Side-chain replacements in an antibody Fv against a DUF2442 domain-containing protein

The target was a DUF2442 domain-containing protein from Cyanophyceae.

Target sequence: MQYPKLVSVQVLEDYVLLVEFTNQDYRKYDMERLFDVAMFAPLRNVALFRSFRIEPRGHGLVWSEEIDVSEYELWTRGEVPRVEELARTQVGSL

Starting Fv, numbered sequentially along each chain: VH: EVQLVESGGGLVQPGGSLRLSCAASGFTLELYSMTWVRQAPGKGLEWVSVISAEGNTYYADSVKGRFTISRHNSKNTLFLQMNSLRAEDTAVYYCARFGLLPGQNVWGQGTTVTVSS VL: DIQMTQSPSSLSASVGDRVTITCRASQSIDWKLNWYQQKPGKAPKLLIFATSYLATGAPSRFSGSGSGTDFTLTISSLQPEDFATYYCQQVYDKPAKTFGQGTKLEIK

This is the structural model for those sequences.
Amino acid sequence: MQYPKLVSVQVLEDYVLLVEFTNQDYRKYDMERLFDVAMFAPLRNVALFRSFRIEPRGHGLVWSEEIDVSEYELWTRGEVPRVEELARTQVGSL
Amino acid sequence: EVQLVESGGGLVQPGGSLRLSCAASGFTLELYSMTWVRQAPGKGLEWVSVISAEGNTYYADSVKGRFTISRHNSKNTLFLQMNSLRAEDTAVYYCARFGLLPGQNVWGQGTTVTVSS
Amino acid sequence: DIQMTQSPSSLSASVGDRVTITCRASQSIDWKLNWYQQKPGKAPKLLIFATSYLATGAPSRFSGSGSGTDFTLTISSLQPEDFATYYCQQVYDKPAKTFGQGTKLEIK
């Protein structure tokens, strides 16, 4: 079974990502859950955290050669956002 | 800037063929399900065909066997090949991307197909 | 395909009236319903998304409600510029995002 790929990513608040996938579904993922893992600890720096890029073909998020997270993690461990959370992204305030 | 621009409409005789194009900019077309929607004069909106991100294709019963949806990923362009055209195919044809949120909902300006002898 | 049925097909109303248009899905679509406004010669314009949320630029006199199979678009005080055709659209079914047949609103 193939997992859907990343299409777009935005920061909802703090370290929480809203991830859009190719199947037009969404997952909400709190990156803070990973910050106790040494690989991800640098992301506590907000400027670094916000510098993510989507990998080619949507296979994950990349912050550096050492720091990435897969579509599998975001899809399988993310939460389905509530409609209120999705709608809030459309008011243009961050 | 996310945009869809259709082209290729025109006047064609019954039984003829026409190919519509839809150029996408501001997003990677192959990552999304893409839809052709048509609207006959004075009538409602009717979905015609869908191509999914995985490349699966779907057609309304009224066009199945006559129309073919496709895309050219390196040109970021969606196509609708229309064969064996009939008078009832006369419509404005839109390409569109639909989704749960406003930013996922993108329409082109439409291109007019007129099938008349 | 999920069938969307709008009611009424057309209506006439006066400026200032409260107008209600209904949309019924042939199966549950949760909250995944859009409303479009279309004026003659123009592409449809997104008015309401996710059942009840106003799209950017939509006037606050428009509101949406419902869930599951039954949905309503309400115009609280009809204005002359609201002359248009209104379509509901389900965005629940992944291959086909189907539309209602439309409701033509005429201003007296």

All structures and binding effects described here were predicted by computation, and none was measured in a laboratory.

1. The first trial changed heavy leucine 31 to threonine in CDR-H1. The predicted interaction kept about the strength of the starting design, which remained the current lead. Heavy Leu31 had only grazed target Leu6, Val7 and Thr22, so there may have been little to lose, although the threonine variant could not be placed reliably on the target.

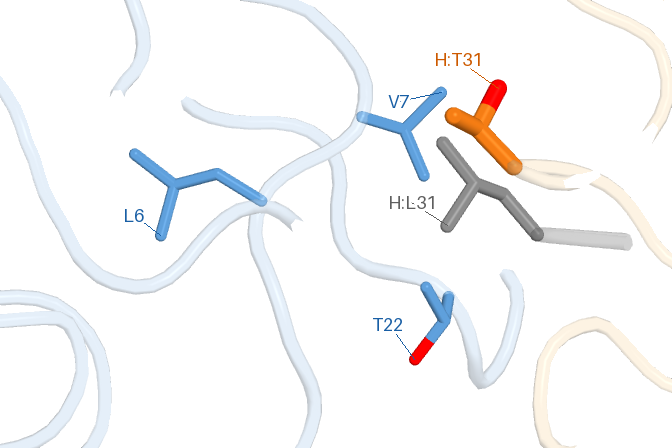
Heavy leucine 31 to threonine near target Leu6, Val7 and Thr22, with the old side chain gray, the new one orange and target residues blue. Here and below, any dashes link polar atoms that lie close in one sampled model; the text follows the consensus of the predictions, so the two can differ.

2. With heavy proline 102 to serine and heavy glycine 103 to leucine, the binder was predicted to bind more tightly, and it became the current lead. In CDR-H3, the proline had rested against target Gln90, which the glycine scarcely reached. Both new residues packed against Gln90 and formed backbone hydrogen bonds with it. Replacing proline frees a backbone amide and leucine adds nonpolar surface, so either replacement could have contributed.

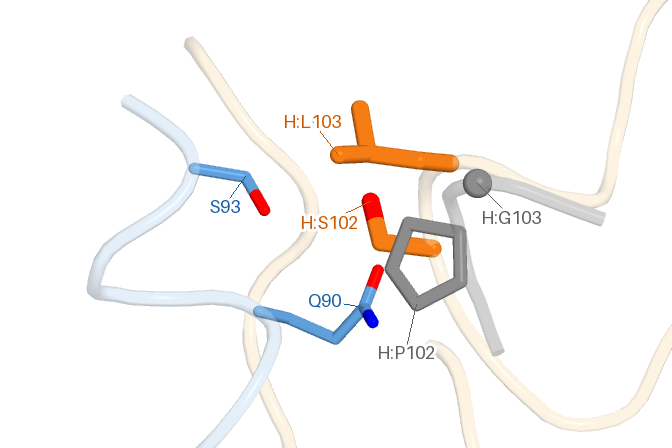
Heavy proline 102 to serine and glycine 103 to leucine, with target Gln90 and Ser93.

3. The variant carrying heavy leucine 101 to isoleucine and heavy leucine 103 to asparagine was predicted to bind about as strongly as the current lead and was not adopted. Heavy Ile101 still met target Leu86 and Gln90 but lost Tyr26. Heavy Asn103 kept the backbone hydrogen bond to target Gln90 without the packing. Hydrogen bonds from heavy Glu54 to target Thr22 and heavy Ser102 to target Gln90 also disappeared. The contacts did not explain why these losses were tolerated.

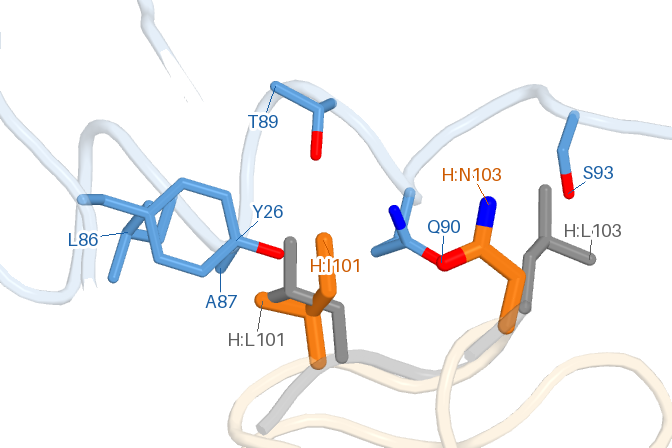
Heavy leucine 101 to isoleucine and leucine 103 to asparagine, with target Tyr26, Leu86 and Gln90.

4. This trial combined heavy leucine 101 to glutamine, light tryptophan 31 to histidine and light threonine 56 to phenylalanine. The modelled interaction lost much of its strength against the current lead. Heavy Leu101 had packed against target Tyr26, Leu86 and Gln90, and light Trp31 against target Val83 and Leu86, while light Thr56 had no stable contact. More polar side chains probably suited this largely hydrophobic patch poorly, but no reliable binding geometry emerged to confirm it.

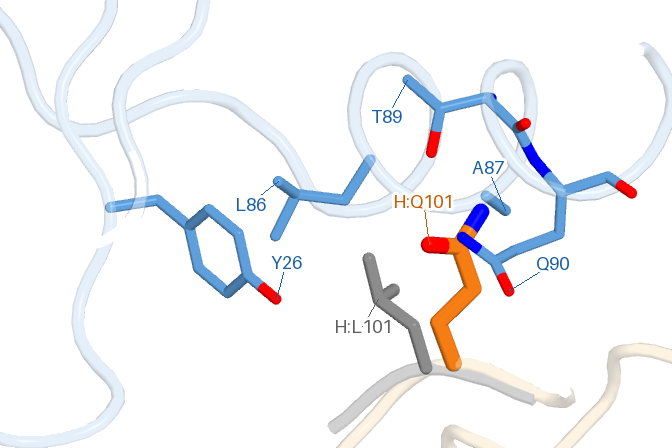
Heavy leucine 101 to glutamine, laid onto the earlier design's pose, with target Tyr26, Leu86 and Gln90.

5. With heavy glutamate 54 to leucine and heavy leucine 101 to methionine, the binder was expected to bind far less tightly than the current lead. Heavy Glu54 in CDR-H2 had hydrogen-bonded to target Thr22, which a leucine side chain cannot do. The longer, more flexible methionine may also have fitted less well among target Tyr26, Leu86 and Gln90. The variant's own contacts were uncertain.

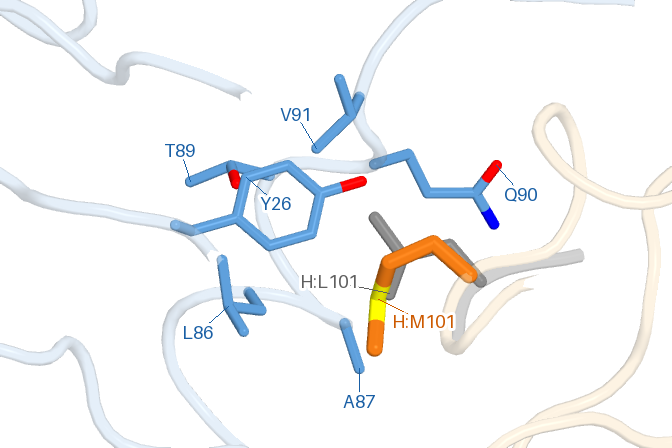
Heavy leucine 101 to methionine, with target Tyr26, Leu86 and Gln90.

6. The heavy tyrosine 32 to histidine variant was predicted to bind more strongly than the current lead and took its place. The CDR-H1 tyrosine had packed against target Val7, whereas the smaller histidine only brushed Val7 and Glu20. Heavy Glu54 lost its hydrogen bond to target Thr22, and heavy Phe98 its backbone hydrogen bond to target Gln24. The gain belonged to this replacement alone, but the contacts did not account for it.

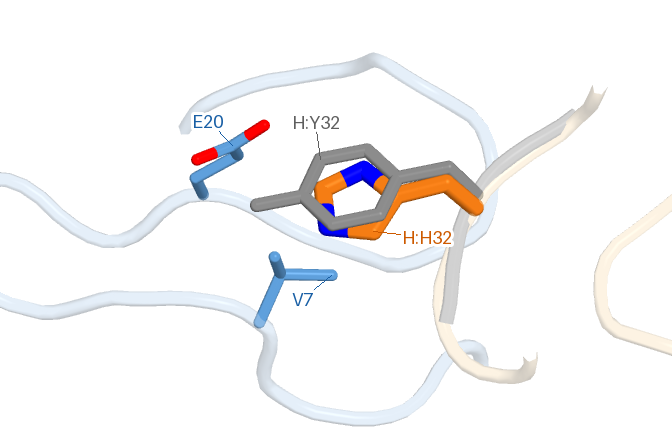
Heavy tyrosine 32 to histidine, with target Val7 and Glu20.

7. After light phenylalanine 49 to leucine and light threonine 56 to arginine, the computed interaction was far weaker than that of the current lead. Light Phe49, a framework residue, had lain against Ala87 and Gln90 on the target helix, while light Thr56 in CDR-L2 had no lasting contact. The variant's placement was unresolved, and either the lost ring or the added charge could have been responsible.

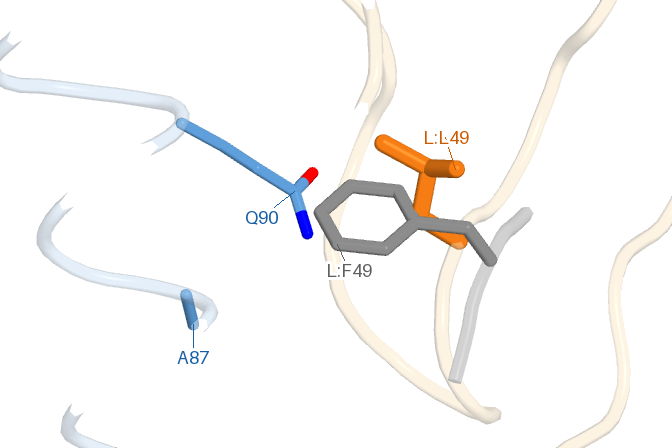
Light phenylalanine 49 to leucine, with target Ala87 and Gln90.

8. With heavy phenylalanine 98 to asparagine and light phenylalanine 49 to methionine, the binder was predicted to bind far less tightly than the current lead. Heavy Asn98 made a backbone hydrogen bond to target Gln24, which the phenylalanine had only skimmed, and light Met49 retained the packing against target Ala87 and Gln90. Heavy His32 gained packing against target Val7, while heavy Gln104 lost its hydrogen bond to target Tyr26. These shifts hardly explained so large a drop; one or both rings may have helped support CDR-H3.

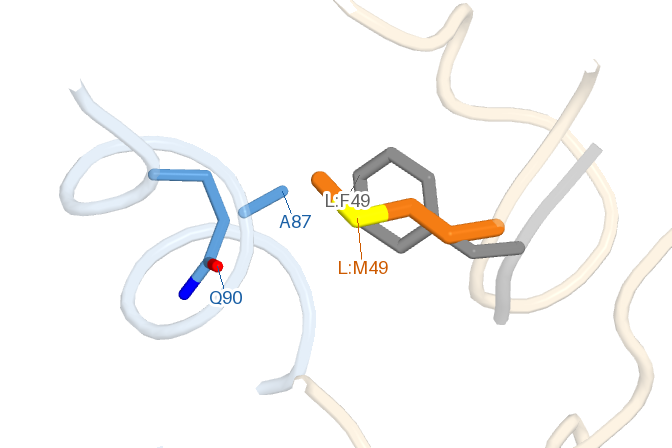
Light phenylalanine 49 to methionine, with target Ala87 and Gln90.

9. The variant with heavy leucine 101 to isoleucine alone was predicted to bind less strongly than the current lead. Leucine had bridged Tyr26 on a target strand and Leu86 and Gln90 on the target helix, whereas isoleucine reached only Leu86. Branching nearer the backbone probably fitted this site less well. In trial 3, where the surrounding sequence differed, isoleucine had also kept target Gln90, which may explain its tolerance there.

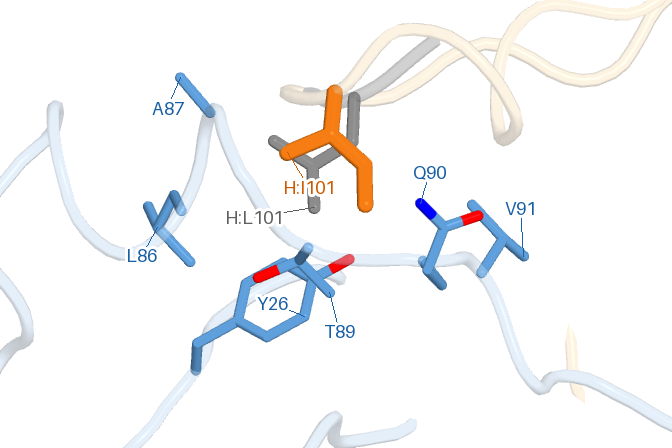
Heavy leucine 101 to isoleucine, with target Tyr26, Leu86 and Gln90.

10. On changing heavy serine 102 to asparagine, the modelled interaction lost strength against the current lead. Both residues packed against target Gln90 and made a backbone hydrogen bond to it, so the contacts left the difference unexplained. The smaller serine may simply have been easier for the loop to accommodate.

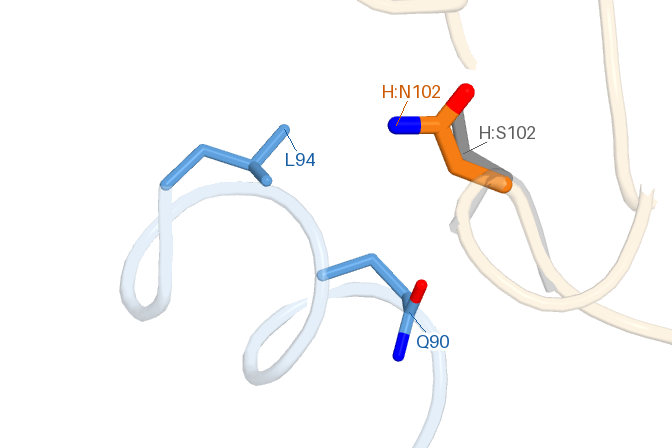
Heavy serine 102 to asparagine, with target Gln90 and Leu94.

11. With heavy glutamine 104 to asparagine and light lysine 32 to tyrosine, the binder was expected to bind less tightly than the current lead. Heavy Gln104 had hydrogen-bonded to target Glu20 and Tyr26, but asparagine kept only Tyr26, plausibly because it is one methylene shorter. Neither residue at light position 32 steadily touched the target. Packing was also lost between heavy Leu100 and target Tyr26, and between light Trp31 and target Leu86, so indirect effects of either replacement were possible.

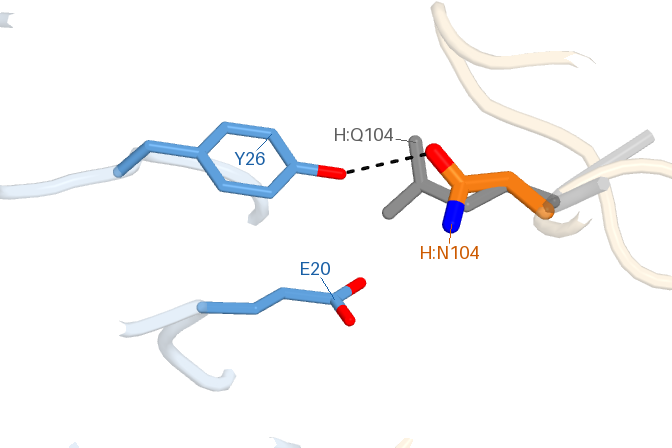
Heavy glutamine 104 to asparagine, with target Glu20 and Tyr26.

12. The variant with heavy leucine 103 to tryptophan and heavy glutamine 104 to serine was computed to bind less strongly than the current lead. Tryptophan spread over target Glu20, Thr89, Gln90 and Val91 and hydrogen-bonded to Thr89, but lacked the leucine's backbone bond to Gln90. Serine gave up the hydrogen bonds to target Glu20 and Tyr26. Target Gln90 also lost its packing with heavy Leu101 and its backbone bond with heavy Ser102. The broader contact apparently did not offset these losses.

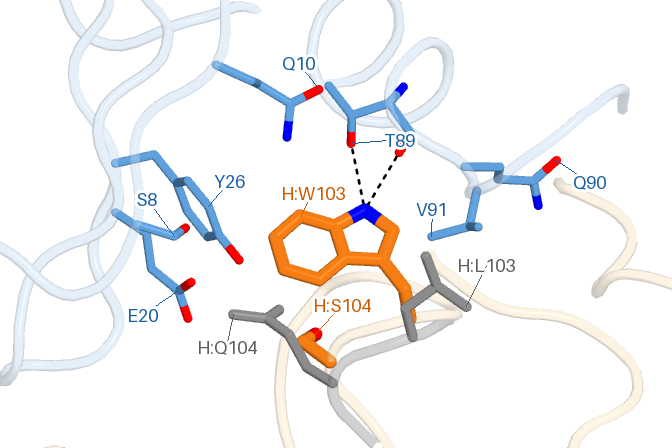
Heavy leucine 103 to tryptophan and glutamine 104 to serine, with target Glu20, Tyr26, Thr89, Gln90 and Val91.

13. Heavy histidine 32 to asparagine was paired with heavy serine 33 to leucine, and the predicted interaction lost strength against the current lead. Asparagine kept the histidine's faint contact with target Val7 but not that with Glu20. Leucine could not reproduce the serine's hydrogen bond to target Gln24, although heavy Phe98 regained its backbone bond there. The leucine's bulk or the loss of histidine may have mattered, but the trial did not separate them.

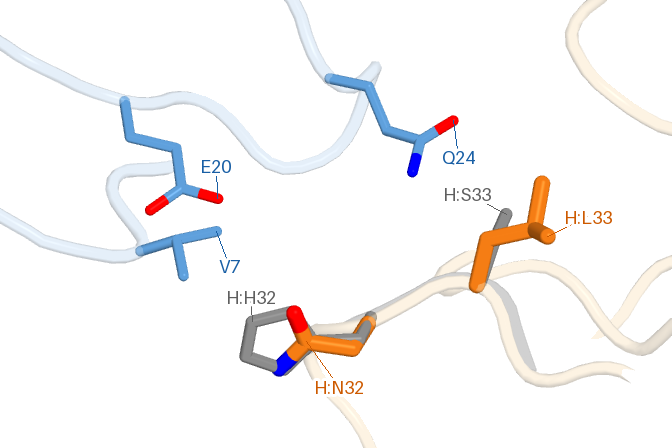
Heavy histidine 32 to asparagine and serine 33 to leucine, with target Val7, Glu20 and Gln24.

14. With heavy leucine 101 to proline, heavy serine 102 to isoleucine and light phenylalanine 49 to leucine, the binder was predicted to bind far less tightly than the current lead. Each original residue had packed against target Gln90. No dependable model of the new complex was obtained, but altering so much around that glutamine, while constraining the backbone with proline, probably disturbed the fit to the helix.

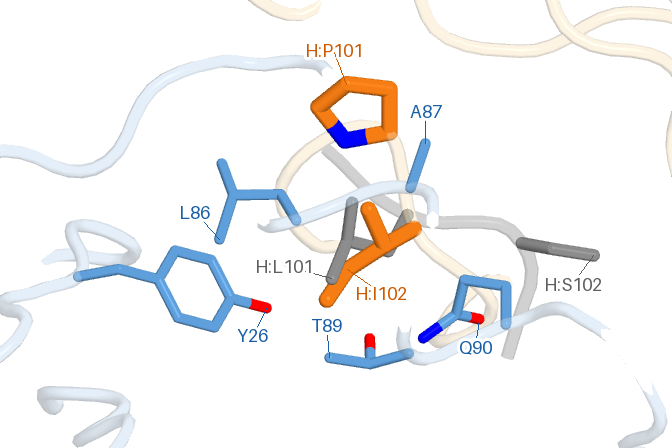
Heavy leucine 101 to proline and serine 102 to isoleucine, laid onto the earlier design's pose, with target Tyr26, Leu86 and Gln90.

15. The variant with heavy serine 33 to asparagine and heavy serine 102 to asparagine was expected to bind far less strongly than the current lead. The serines had hydrogen-bonded to target Gln24 and Gln90, respectively, and the asparagines could not be positioned with confidence. The drop exceeded that in trial 10, suggesting an added cost from the larger side chain at heavy position 33.

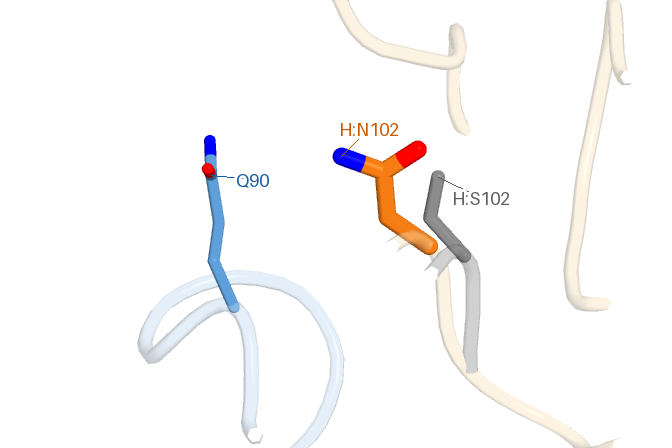
Heavy serine 102 to asparagine, with target Gln90.

16. After heavy leucine 103 to tyrosine and light lysine 97 to histidine, the computed interaction weakened greatly against the current lead. Heavy Leu103 had held target Gln90 through packing and a backbone hydrogen bond, and light Lys97 in CDR-L3 had hydrogen-bonded to target Gln24. The new arrangement was uncertain. Tyrosine may have been too bulky, or histidine may have lacked the lysine's reach.

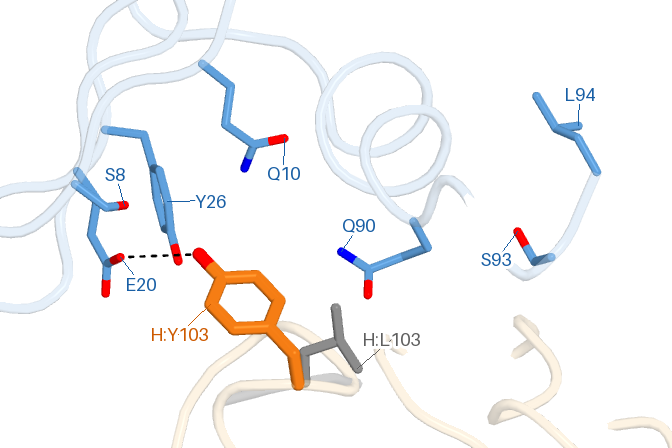
Heavy leucine 103 to tyrosine, with target Glu20, Tyr26 and Gln90.

17. With heavy glutamate 54 to aspartate and light leucine 33 to phenylalanine, the binder was predicted to bind more tightly, and it became the current lead. The glutamate had lightly touched target Gln2 and Thr22, whereas the shorter aspartate made no persistent contact. Neither residue at light position 33, in CDR-L1, steadily engaged the target. The contacts offered no explanation, although an effect on loop shape was possible.

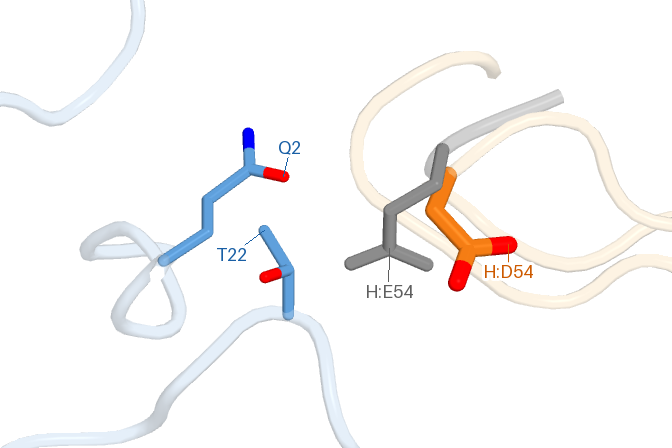
Heavy glutamate 54 to aspartate, with target Gln2 and Thr22.

18. The variant combining heavy leucine 31 to glutamine, heavy serine 33 to alanine and light proline 95 to tyrosine was predicted to bind more strongly than the current lead and was adopted. Heavy Leu31 had by then packed against target Thr22, and glutamine lay against Val7 instead. Alanine lost the serine's hydrogen bond to target Gln24, suggesting that small size mattered more there than the hydroxyl. Light position 95 had no stable target contact before or after. No single replacement could be credited.

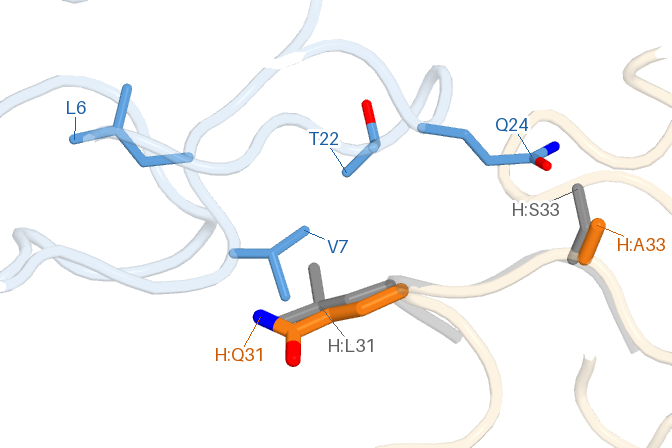
Heavy leucine 31 to glutamine and serine 33 to alanine, with target Val7, Thr22 and Gln24.

The design from trial 18 was the best overall and was predicted to bind far more strongly than the starting Fv. It carried heavy Gln31, His32, Ala33, Asp54, Ser102 and Leu103, together with light Phe33 and Tyr95.

Final sequence: VH: EVQLVESGGGLVQPGGSLRLSCAASGFTLEQHAMTWVRQAPGKGLEWVSVISADGNTYYADSVKGRFTISRHNSKNTLFLQMNSLRAEDTAVYYCARFGLLSLQNVWGQGTTVTVSS VL: DIQMTQSPSSLSASVGDRVTITCRASQSIDWKFNWYQQKPGKAPKLLIFATSYLATGAPSRFSGSGSGTDFTLTISSLQPEDFATYYCQQVYDKYAKTFGQGTKLEIK

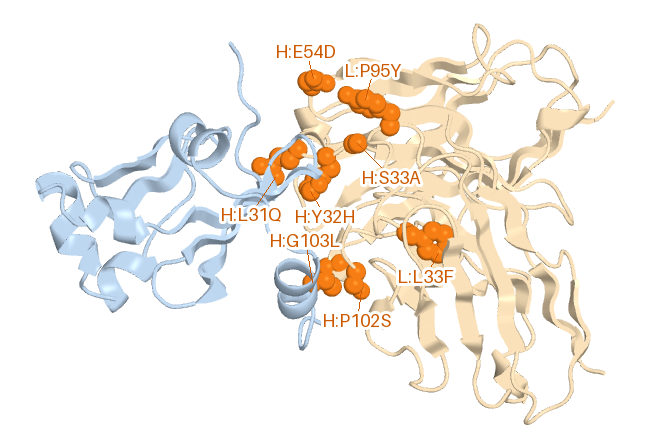
The final complex, with the target pale blue, the binder pale orange and side chains that differ from the start as orange spheres.

Overall, the predictions favored nonpolar packing along the target helix from Val83 to Gln90 and against neighboring Tyr26. Leucine at heavy position 101 bridged these surfaces, and no variant replacing it did better. A small serine at heavy 102 and leucine at heavy 103 combined packing with backbone hydrogen bonds to target Gln90. Heavy Leu100 covered target Tyr26, and the aromatic light Trp31, Phe49 and Tyr53 lined the helix.

On the target's polar stretch from Glu20 to Asp25, the predictions favored long hydrogen-bonding side chains. Heavy Gln104 reached target Glu20, and light Lys97 reached target Gln24. Light Lys94, which was never varied, bonded to target Asn23 and Gln24 and formed a salt bridge with Asp25. Nearby, histidine was preferred to tyrosine at heavy 32, and the better designs had serine or alanine at heavy 33.

The predictions disfavored variants with glutamine, methionine or proline at heavy 101, larger residues at heavy 33 or 102, aromatics at heavy 103, shorter residues at heavy 104, or no ring at light 49 or heavy 98. Most of these replacements were tested only in combination, so their individual costs remained uncertain.